The site on the Deinococcus hypervirulence associated protein TUDOR domain-containing protein poses a mixed chemical problem. A binder must cover aliphatic and aromatic side chains, satisfy the backbone of a glycine-rich stretch, and accommodate acidic and basic groups lying close together.

Target sequence: MALKVGDHVKWKSHGGEARGRVVQVAHTDGEVGGFHYRASRDDPRSIVELQDGKHAAHTGEALTKVE

Starting antibody Fv: VH: EVQLQQSGAELVRPGASVKLSCKASGYTDTGFIFHWVKQTPVHGLEWIGAIFPASSRPVYNQKFKGKATLTADISSTTAYMELRSLTSEDSAVYFCISVKVTSITQYWGQGTTLTVSS VL: DIVMTQSPSSLAVSAGEKVTLSCKSSQSLLDDEDGDNQLAWYQQKPGLSPTLLIYWASTRFSGVPDRFTGSGSGTDFTLTITSVQAEDLAVYYCKQSIDDPTFGGGTKLEIK

The two are predicted to dock like this:
Amino acid sequence: MALKVGDHVKWKSHGGEARGRVVQVAHTDGEVGGFHYRASRDDPRSIVELQDGKHAAHTGEALTKVE
Amino acid sequence: EVQLQQSGAELVRPGASVKLSCKASGYTDTGFIFHWVKQTPVHGLEWIGAIFPASSRPVYNQKFKGKATLTADISSTTAYMELRSLTSEDSAVYFCISVKVTSITQYWGQGTTLTVSS
Amino acid sequence: DIVMTQSPSSLAVSAGEKVTLSCKSSQSLLDDEDGDNQLAWYQQKPGLSPTLLIYWASTRFSGVPDRFTGSGSGTDFTLTITSVQAEDLAVYYCKQSIDDPTFGGGTKLEIK
Repeated sequence: MALKVGDHVKWKSHGGEARGRVVQVAHTDGEVGGFHYRASRDDPRSIVELQDGKHAAHTGEALTKVE
Repeated sequence: EVQLQQSGAELVRPGASVKLSCKASGYTDTGFIFHWVKQTPVHGLEWIGAIFPASSRPVYNQKFKGKATLTADISSTTAYMELRSLTSEDSAVYFCISVKVTSITQYWGQGTTLTVSS
Repeated sequence: DIVMTQSPSSLAVSAGEKVTLSCKSSQSLLDDEDGDNQLAWYQQKPGLSPTLLIYWASTRFSGVPDRFTGSGSGTDFTLTITSVQAEDLAVYYCKQSIDDPTFGGGTKLEIK
């Protein structure tokens, strides 16, 4: 399932369900918020911004589109 | 090539505020984050916080909440850090770092020396 | 905060010698989603800004010489410099980024 910039998403975190908005989709390895993530054209990462302004990188498998 | 230019050294009195700047050049889109780091001999490197200019949403190390305020101007690709209620403990070299969210490469500014003296 | 402990705090070696620098974290740095350790090594030469050497505990950043080797997993990490050269005079920092970044206290390497 392809996610795109602007999508609202949710995922499981240690404290329960987290939510955010996709701000970029990465197709190469990268860094967000100091965290180094793997990505490729076949296995992209969605860069999400949480409500508190923090950023995270997740696979499409880890994310569920909402709305 | 991305380059970061930080504002010049500051000599300020205790109790004052100062606003440091970090201008990035060479970015072709808005998918980058600025970080700020404090360096002192006693504490080494300490992460202060980060800001995503496209959303203007800062995040802070809890230790620096109330001390630092991060802002950014996306049109000029410039990050700012205001330090308030300065004391001698705020004397340090402050680095800005920018990282494109889709890249490993980090760009570090040359640092700004802040001296707080009475 | 995740505490990063580096040792030794300083050392001096002769050019051509091998050095091993330790970095230990108070919590595991292994990311469950990708299986990578969120541990980086930085080099700061006198008067300059830090530069990235190693990320994912053992992956050299582009342009970093082969004599720099990172290893370790979980909470125990090592930076090894084989055949130390004069230009390796620096402070070496480890940094975790599994959560809000924190740095180790640094190891100062001198060439005698």

All structures and changes in binding described here are computed, and none is measured. Binder residues are marked HC (heavy chain) or LC (light chain), and unmarked residues belong to the target. Numbering is sequential along each chain, not by an antibody scheme. Each candidate is compared with the baseline, the best design so far.

The first candidate combines LC D31R, Y55N and S97Y. The original residues touch Phe35, His36 and Gly34 respectively, with the serine hydrogen-bonding to the glycine backbone. The set is worth a look because it is predicted to impair binding. No reliable pose emerges, so crowding by the tyrosine is only a possible cause.

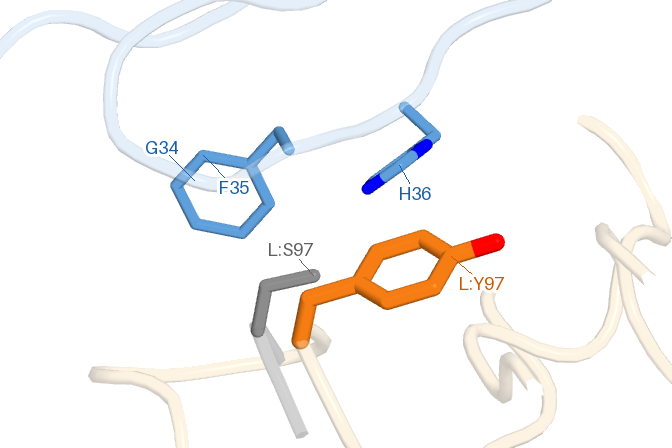
LC S97Y near Gly34, Phe35 and His36, with the old side chain gray, the new one orange and target residues blue. Here and below, any dashes link polar atoms that lie close in one sampled model; only those that persist from model to model count as bonds in the text.

Next come HC F52T, HC S55N and LC D36F. The phenylalanine rests on Val23 and His55, the serine hydrogen-bonds to Glu49, and the aspartate pairs with Arg38. Predicted verdict: a greatly impaired binder. The variant cannot be placed with confidence, but losing both an aromatic contact and a charge pair is plausibly costly.

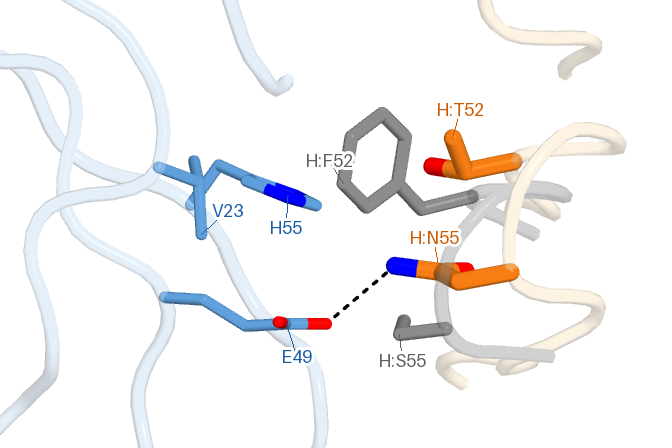
HC F52T and S55N with Val23, Glu49 and His55.

LC Q38M, W56Y and D100W replace a glutamine and a tryptophan that both hydrogen-bond to the His36 backbone, and an aspartate paired with Lys54. The verdict is much weaker predicted binding. The new contacts are uncertain, though methionine cannot donate the glutamine's hydrogen bond and tryptophan cannot form the salt bridge.

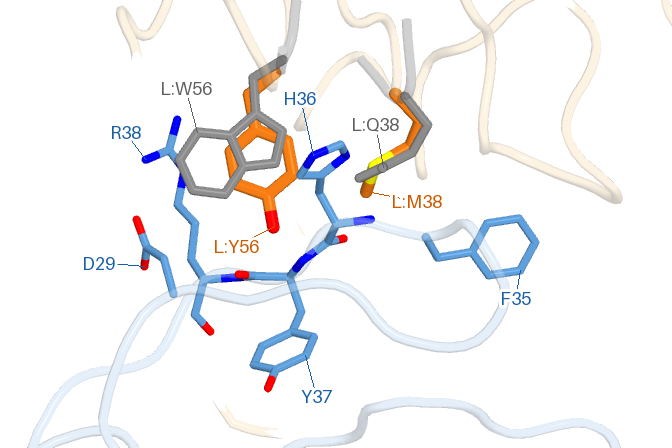
LC W56Y and Q38M with Asp29 and Phe35 through Arg38.

HC T102S and S103R accompany LC D34Y. The threonine touches Gln24 and Ala26, the serine pairs backbone to backbone with Glu31, and the aspartate bonds to Arg45 and the Arg38 backbone. Taken together, the substitutions strongly disfavor modelled binding. No dependable structure shows why; a lost salt bridge or disturbed backbone pairing could contribute.

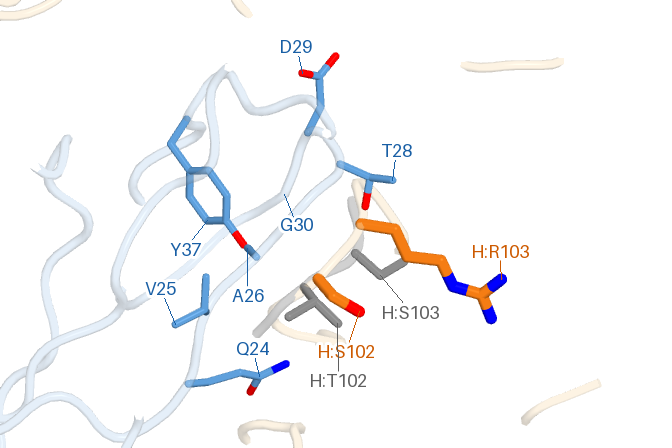
HC T102S and S103R near Gln24, Ala26, Thr28 and Tyr37.

HC R57N changes a CDR-H2 arginine that forms a salt bridge with Glu49, touches Gly53 and hydrogen-bonds to the Leu50 backbone. It merits a look because predicted binding improves, making it the baseline. Asparagine keeps the Gly53 contact and bonds to the Gln51 backbone, while HC Val101 gains Ile47. A compact amide may suit this turn better than a long, flexible cation.

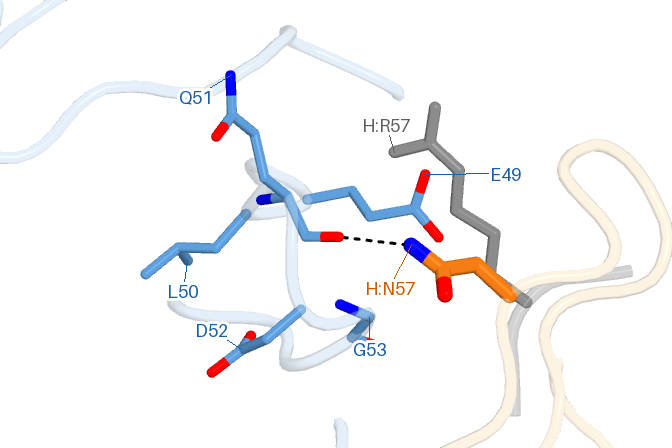
HC R57N beside Glu49 through Gly53.

The following candidate carries HC V101I, HC I104T and LC P101V. In CDR-H3, the valine contacts Gln24, Val32 and Ile47, and the isoleucine Asp29, Gly30 and His36; the proline has no lasting contact. Computed verdict: an improved binder, with all three carried forward. HC Ile101 adds backbone pairing with Glu31, HC Thr104 releases His36, and LC Val101 grazes Gly33 and Gly34. Better loop seating may outweigh the loss of the salt bridge from LC Lys95 to Glu31, but the contributions cannot be separated.

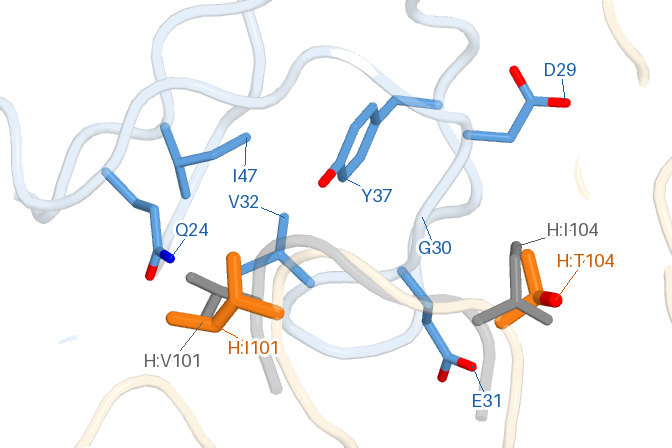
HC V101I and I104T near Asp29 through Val32, Tyr37 and Ile47.

HC G31N, A54E and K100H alter peripheral positions: the glycine brushes Gln24, the lysine brushes Glu31, and the alanine has no steady partner. The verdict is improved predicted binding, and the trio joins the baseline. HC Glu54 forms a salt bridge with Arg21, though near the like-charged Glu49, while the other two remain marginal. The bridge is a plausible contributor, untested alone.

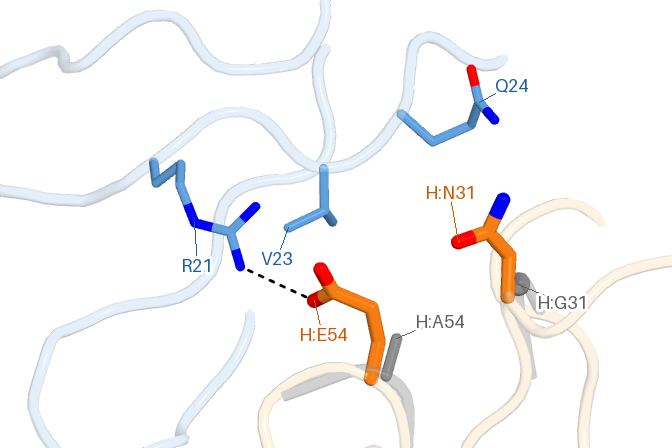
HC G31N and A54E with Arg21, Val23 and Gln24.

HC F52L, HC N57D and LC S97T replace the ring on Val23 and His55, the amide bonded to Gln51, and the serine on Gly34. As a group, they heavily disfavor computed binding. Threonine preserves the serine's contacts, but leucine misses Val23, aspartate loses the hydrogen bond, and the Arg21 bridge disappears. Negative charge may be unwelcome beside Asp52.

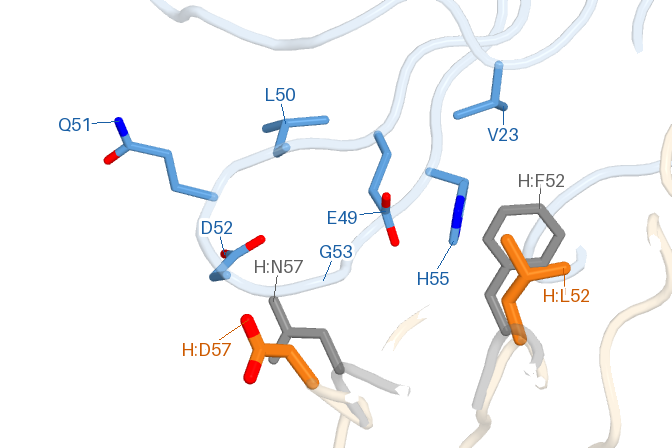
HC N57D and F52L with Val23, Glu49 through Gly53, and His55.

HC V59T, HC T104H and LC Q38N change residues lying against Gly53 and Lys54, Asp29 and Gly30, and Phe35 and His36, respectively. They deserve attention because predicted binding falls sharply. Hydrogen bonds to Asp52 and His36 appear and the LC Lys95 bridge returns, yet HC Ser103 loses its backbone pairing with Glu31 and LC Asn38 no longer packs against His36. Added polar contacts apparently cannot make up for a poorer fit.

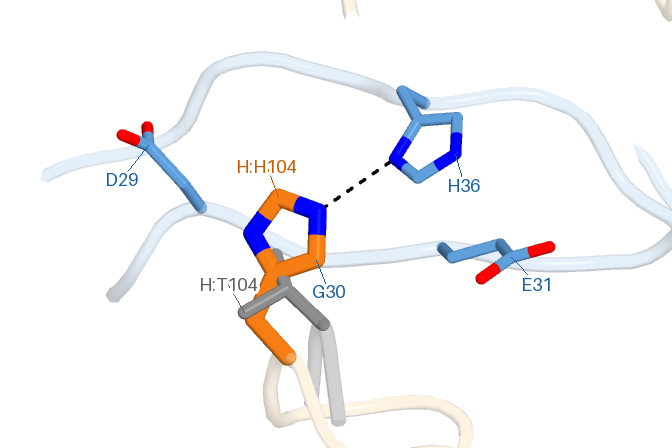
HC T104H with Asp29, Gly30, Glu31 and His36.

HC P58T and LC Q38Y replace a proline that skims Asp52 and the glutamine against Phe35 and His36. Modelled verdict: a severely impaired binder. The pose is uncertain, but tyrosine may be too bulky where the amide meets the target backbone.

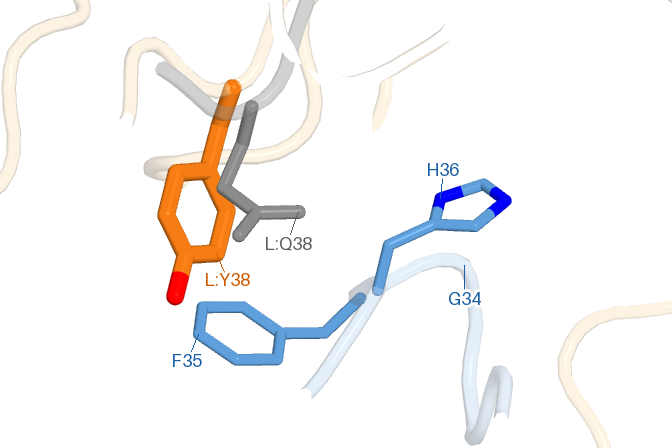
LC Q38Y laid onto the baseline's pose, with Gly34, Phe35 and His36.

HC F52Y and H100L come with LC W56L. The phenylalanine covers Val23 and His55, the histidine grazes Glu31, and the tryptophan spans Asp29, His36, Tyr37 and Arg38. The verdict is greatly reduced predicted binding. Both HC positions keep their contacts, whereas LC Leu56 touches only His36 and Arg38 and lacks the backbone hydrogen bond. Losing the indole is the likeliest cost, despite new hydrogen bonds from neighboring residues.

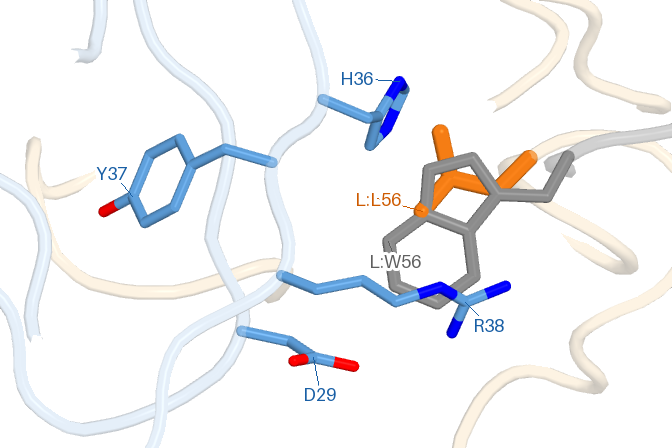
LC W56L with Asp29, His36, Tyr37 and Arg38.

HC I33L changes a CDR-H1 isoleucine resting on His55. Taken on its own, it appears binding-neutral in the prediction and is not kept. Leucine contacts Val32 instead, suggesting an even trade.

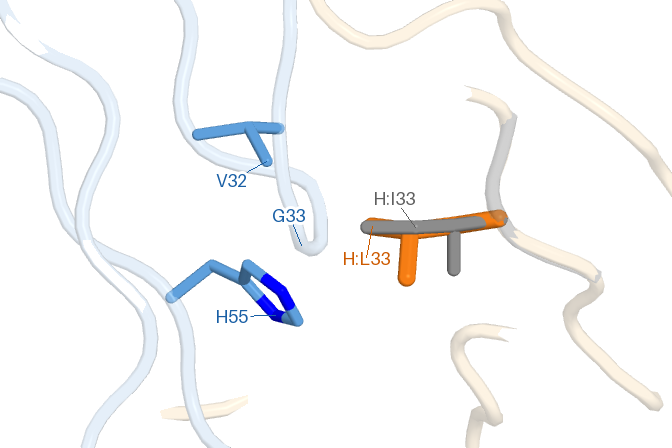
HC I33L with Val32, Gly33 and His55.

HC I33L returns with HC P53L, replacing that same His55 contact and a proline with no stable target partner. The pair is worth examining because it improves predicted binding, and both enter the baseline. HC Leu33 again meets Val32, LC Glu33 gains packing against His58, and HC Leu53 still has no steady contact. P53L makes the difference, at least alongside I33L; the contacts do not explain it, though removing proline might relax CDR-H2.

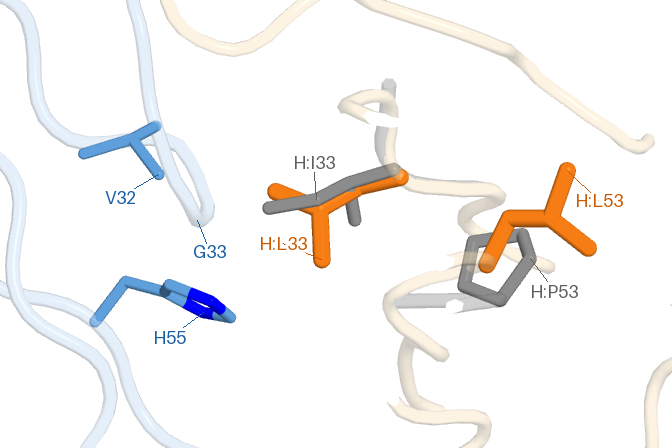
HC I33L and P53L with Val32, Gly33 and His55.

HC L33H, HC H35N and LC D34E alter the leucine on Val32, the histidine on Gly33, and the aspartate holding Arg45 and the Arg38 backbone. Predicted verdict: an impaired binder. HC His33 hydrogen-bonds to His55, HC Asn35 loses contact, and LC Glu34 retains only the Arg45 bridge. LC Glu33 also sheds contacts, so the longer acid may displace CDR-L1.

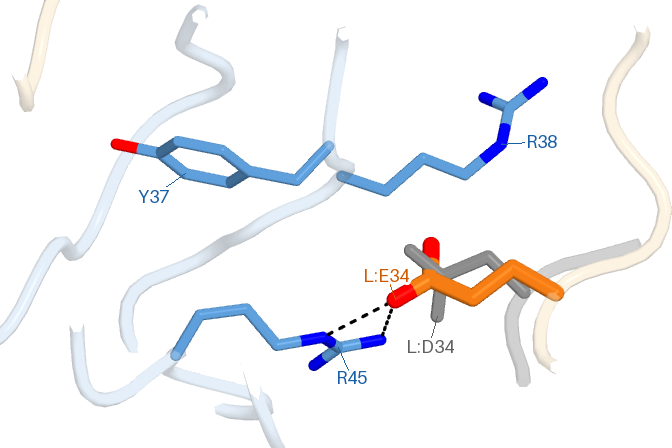
LC D34E with Tyr37, Arg38 and Arg45.

HC F52Y, V99S and I101Y change the ring on Val23 and His55, the valine on Glu31, and the isoleucine now among Val23, Gln24, Val32 and Ile47. The verdict is far weaker computed binding. Both tyrosines hydrogen-bond to His55, but serine scarcely reaches Glu31, HC Leu33 leaves Val32, and the Arg21 bridge breaks. Extra bulk may push neighboring loops out of place.

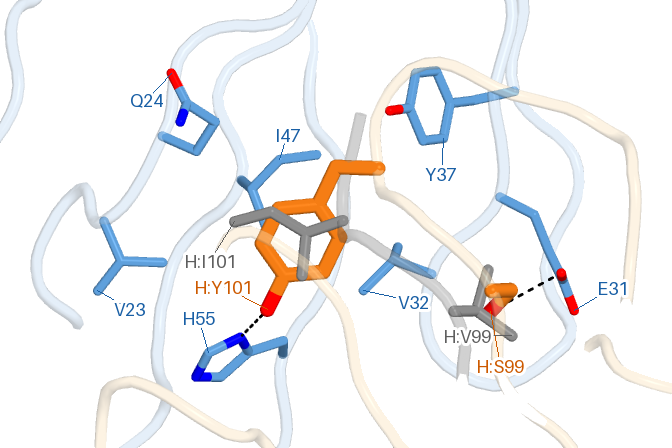
HC I101Y and V99S near Gln24, Glu31, Val32, Ile47 and His55.

HC F52L and LC Q38A shrink the same ring and the glutamine bonded to the His36 backbone. Together they strongly disfavor predicted binding. Leucine keeps both Val23 and His55 here, while alanine loses His36 and LC Asp34 loses its bond to Arg38. This points toward the LC substitution without isolating it.

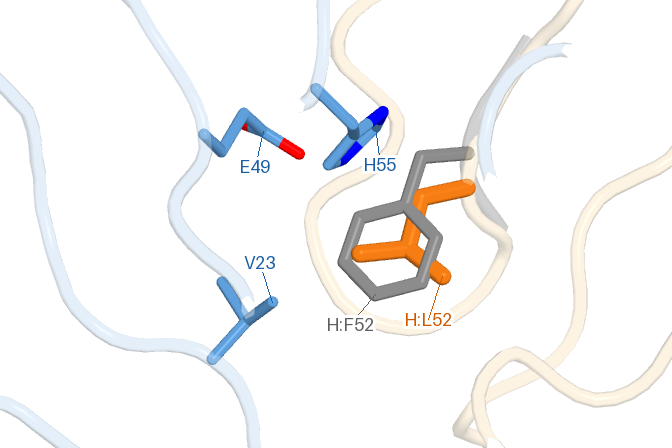
HC F52L with Val23, Glu49 and His55.

LC E33Q neutralizes a glutamate that hydrogen-bonds to His58 and the Thr59 backbone. It is worth noting because predicted binding hardly moves, and the baseline stands. Glutamine retains only the His58 hydrogen bond, and LC Asp34 again loses its Arg38 bond, suggesting that neither that bond nor the glutamate's charge is essential.

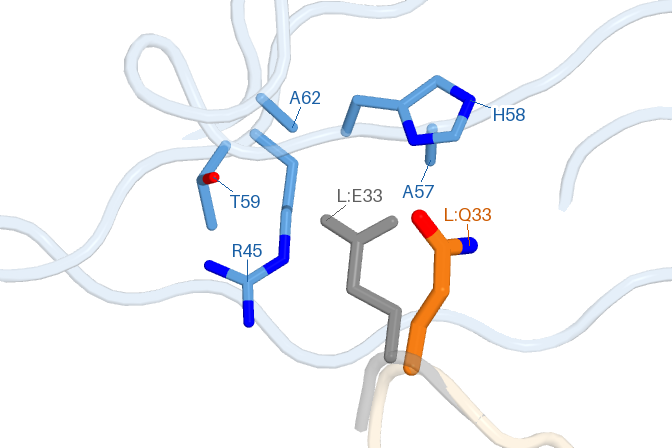
LC E33Q near Arg45, His58 and Thr59.

The best design carries HC G31N, I33L, P53L, A54E, R57N, K100H, V101I and I104T, plus LC P101V. It is predicted to bind far better than the start, with a confidently modelled interface.

Final sequence: VH: EVQLQQSGAELVRPGASVKLSCKASGYTDTNFLFHWVKQTPVHGLEWIGAIFLESSNPVYNQKFKGKATLTADISSTTAYMELRSLTSEDSAVYFCISVHITSTTQYWGQGTTLTVSS VL: DIVMTQSPSSLAVSAGEKVTLSCKSSQSLLDDEDGDNQLAWYQQKPGLSPTLLIYWASTRFSGVPDRFTGSGSGTDFTLTITSVQAEDLAVYYCKQSIDDVTFGGGTKLEIK

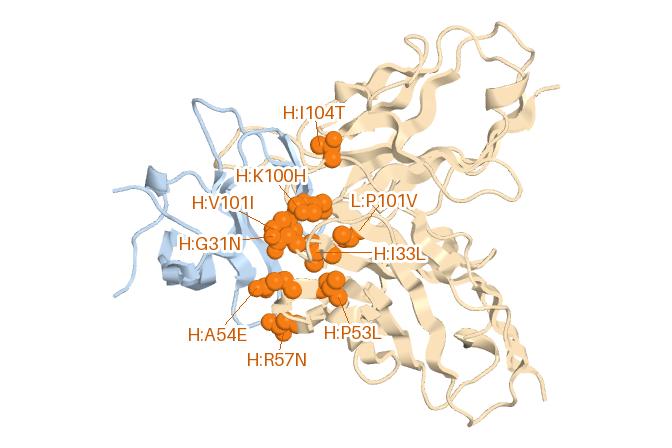
The final complex, with the target pale blue, the binder pale orange and side chains that differ from the start as orange spheres.

The predictions favor a binder that satisfies this target's backbone. LC Gln38 and LC Trp56 supply a long amide and a broad indole to His36, LC Ser97 offers a small hydroxyl to Gly34, and HC Ser103 pairs with Glu31. A neutral amide at HC position 57, bonded to Gln51, is the clearest individual gain.

They also favor nonpolar cover from HC Phe52 over Val23 and His55, and from HC Leu33 and HC Ile101 around Val32, with leucine at HC position 53. Acids face the basic residues: HC Glu54 to Arg21, LC Asp34 to Arg45, LC Asp36 to Arg38, and LC Asp100 to Lys54.

Every candidate replacing HC Phe52, LC Gln38 or LC Trp56 is predicted to bind far worse, although each includes other substitutions. With the same caveat, the predictions discourage an acid at HC position 57, bulky rings at HC positions 101 and 104, and new hydrogen bonds gained at the expense of existing packing or backbone pairing.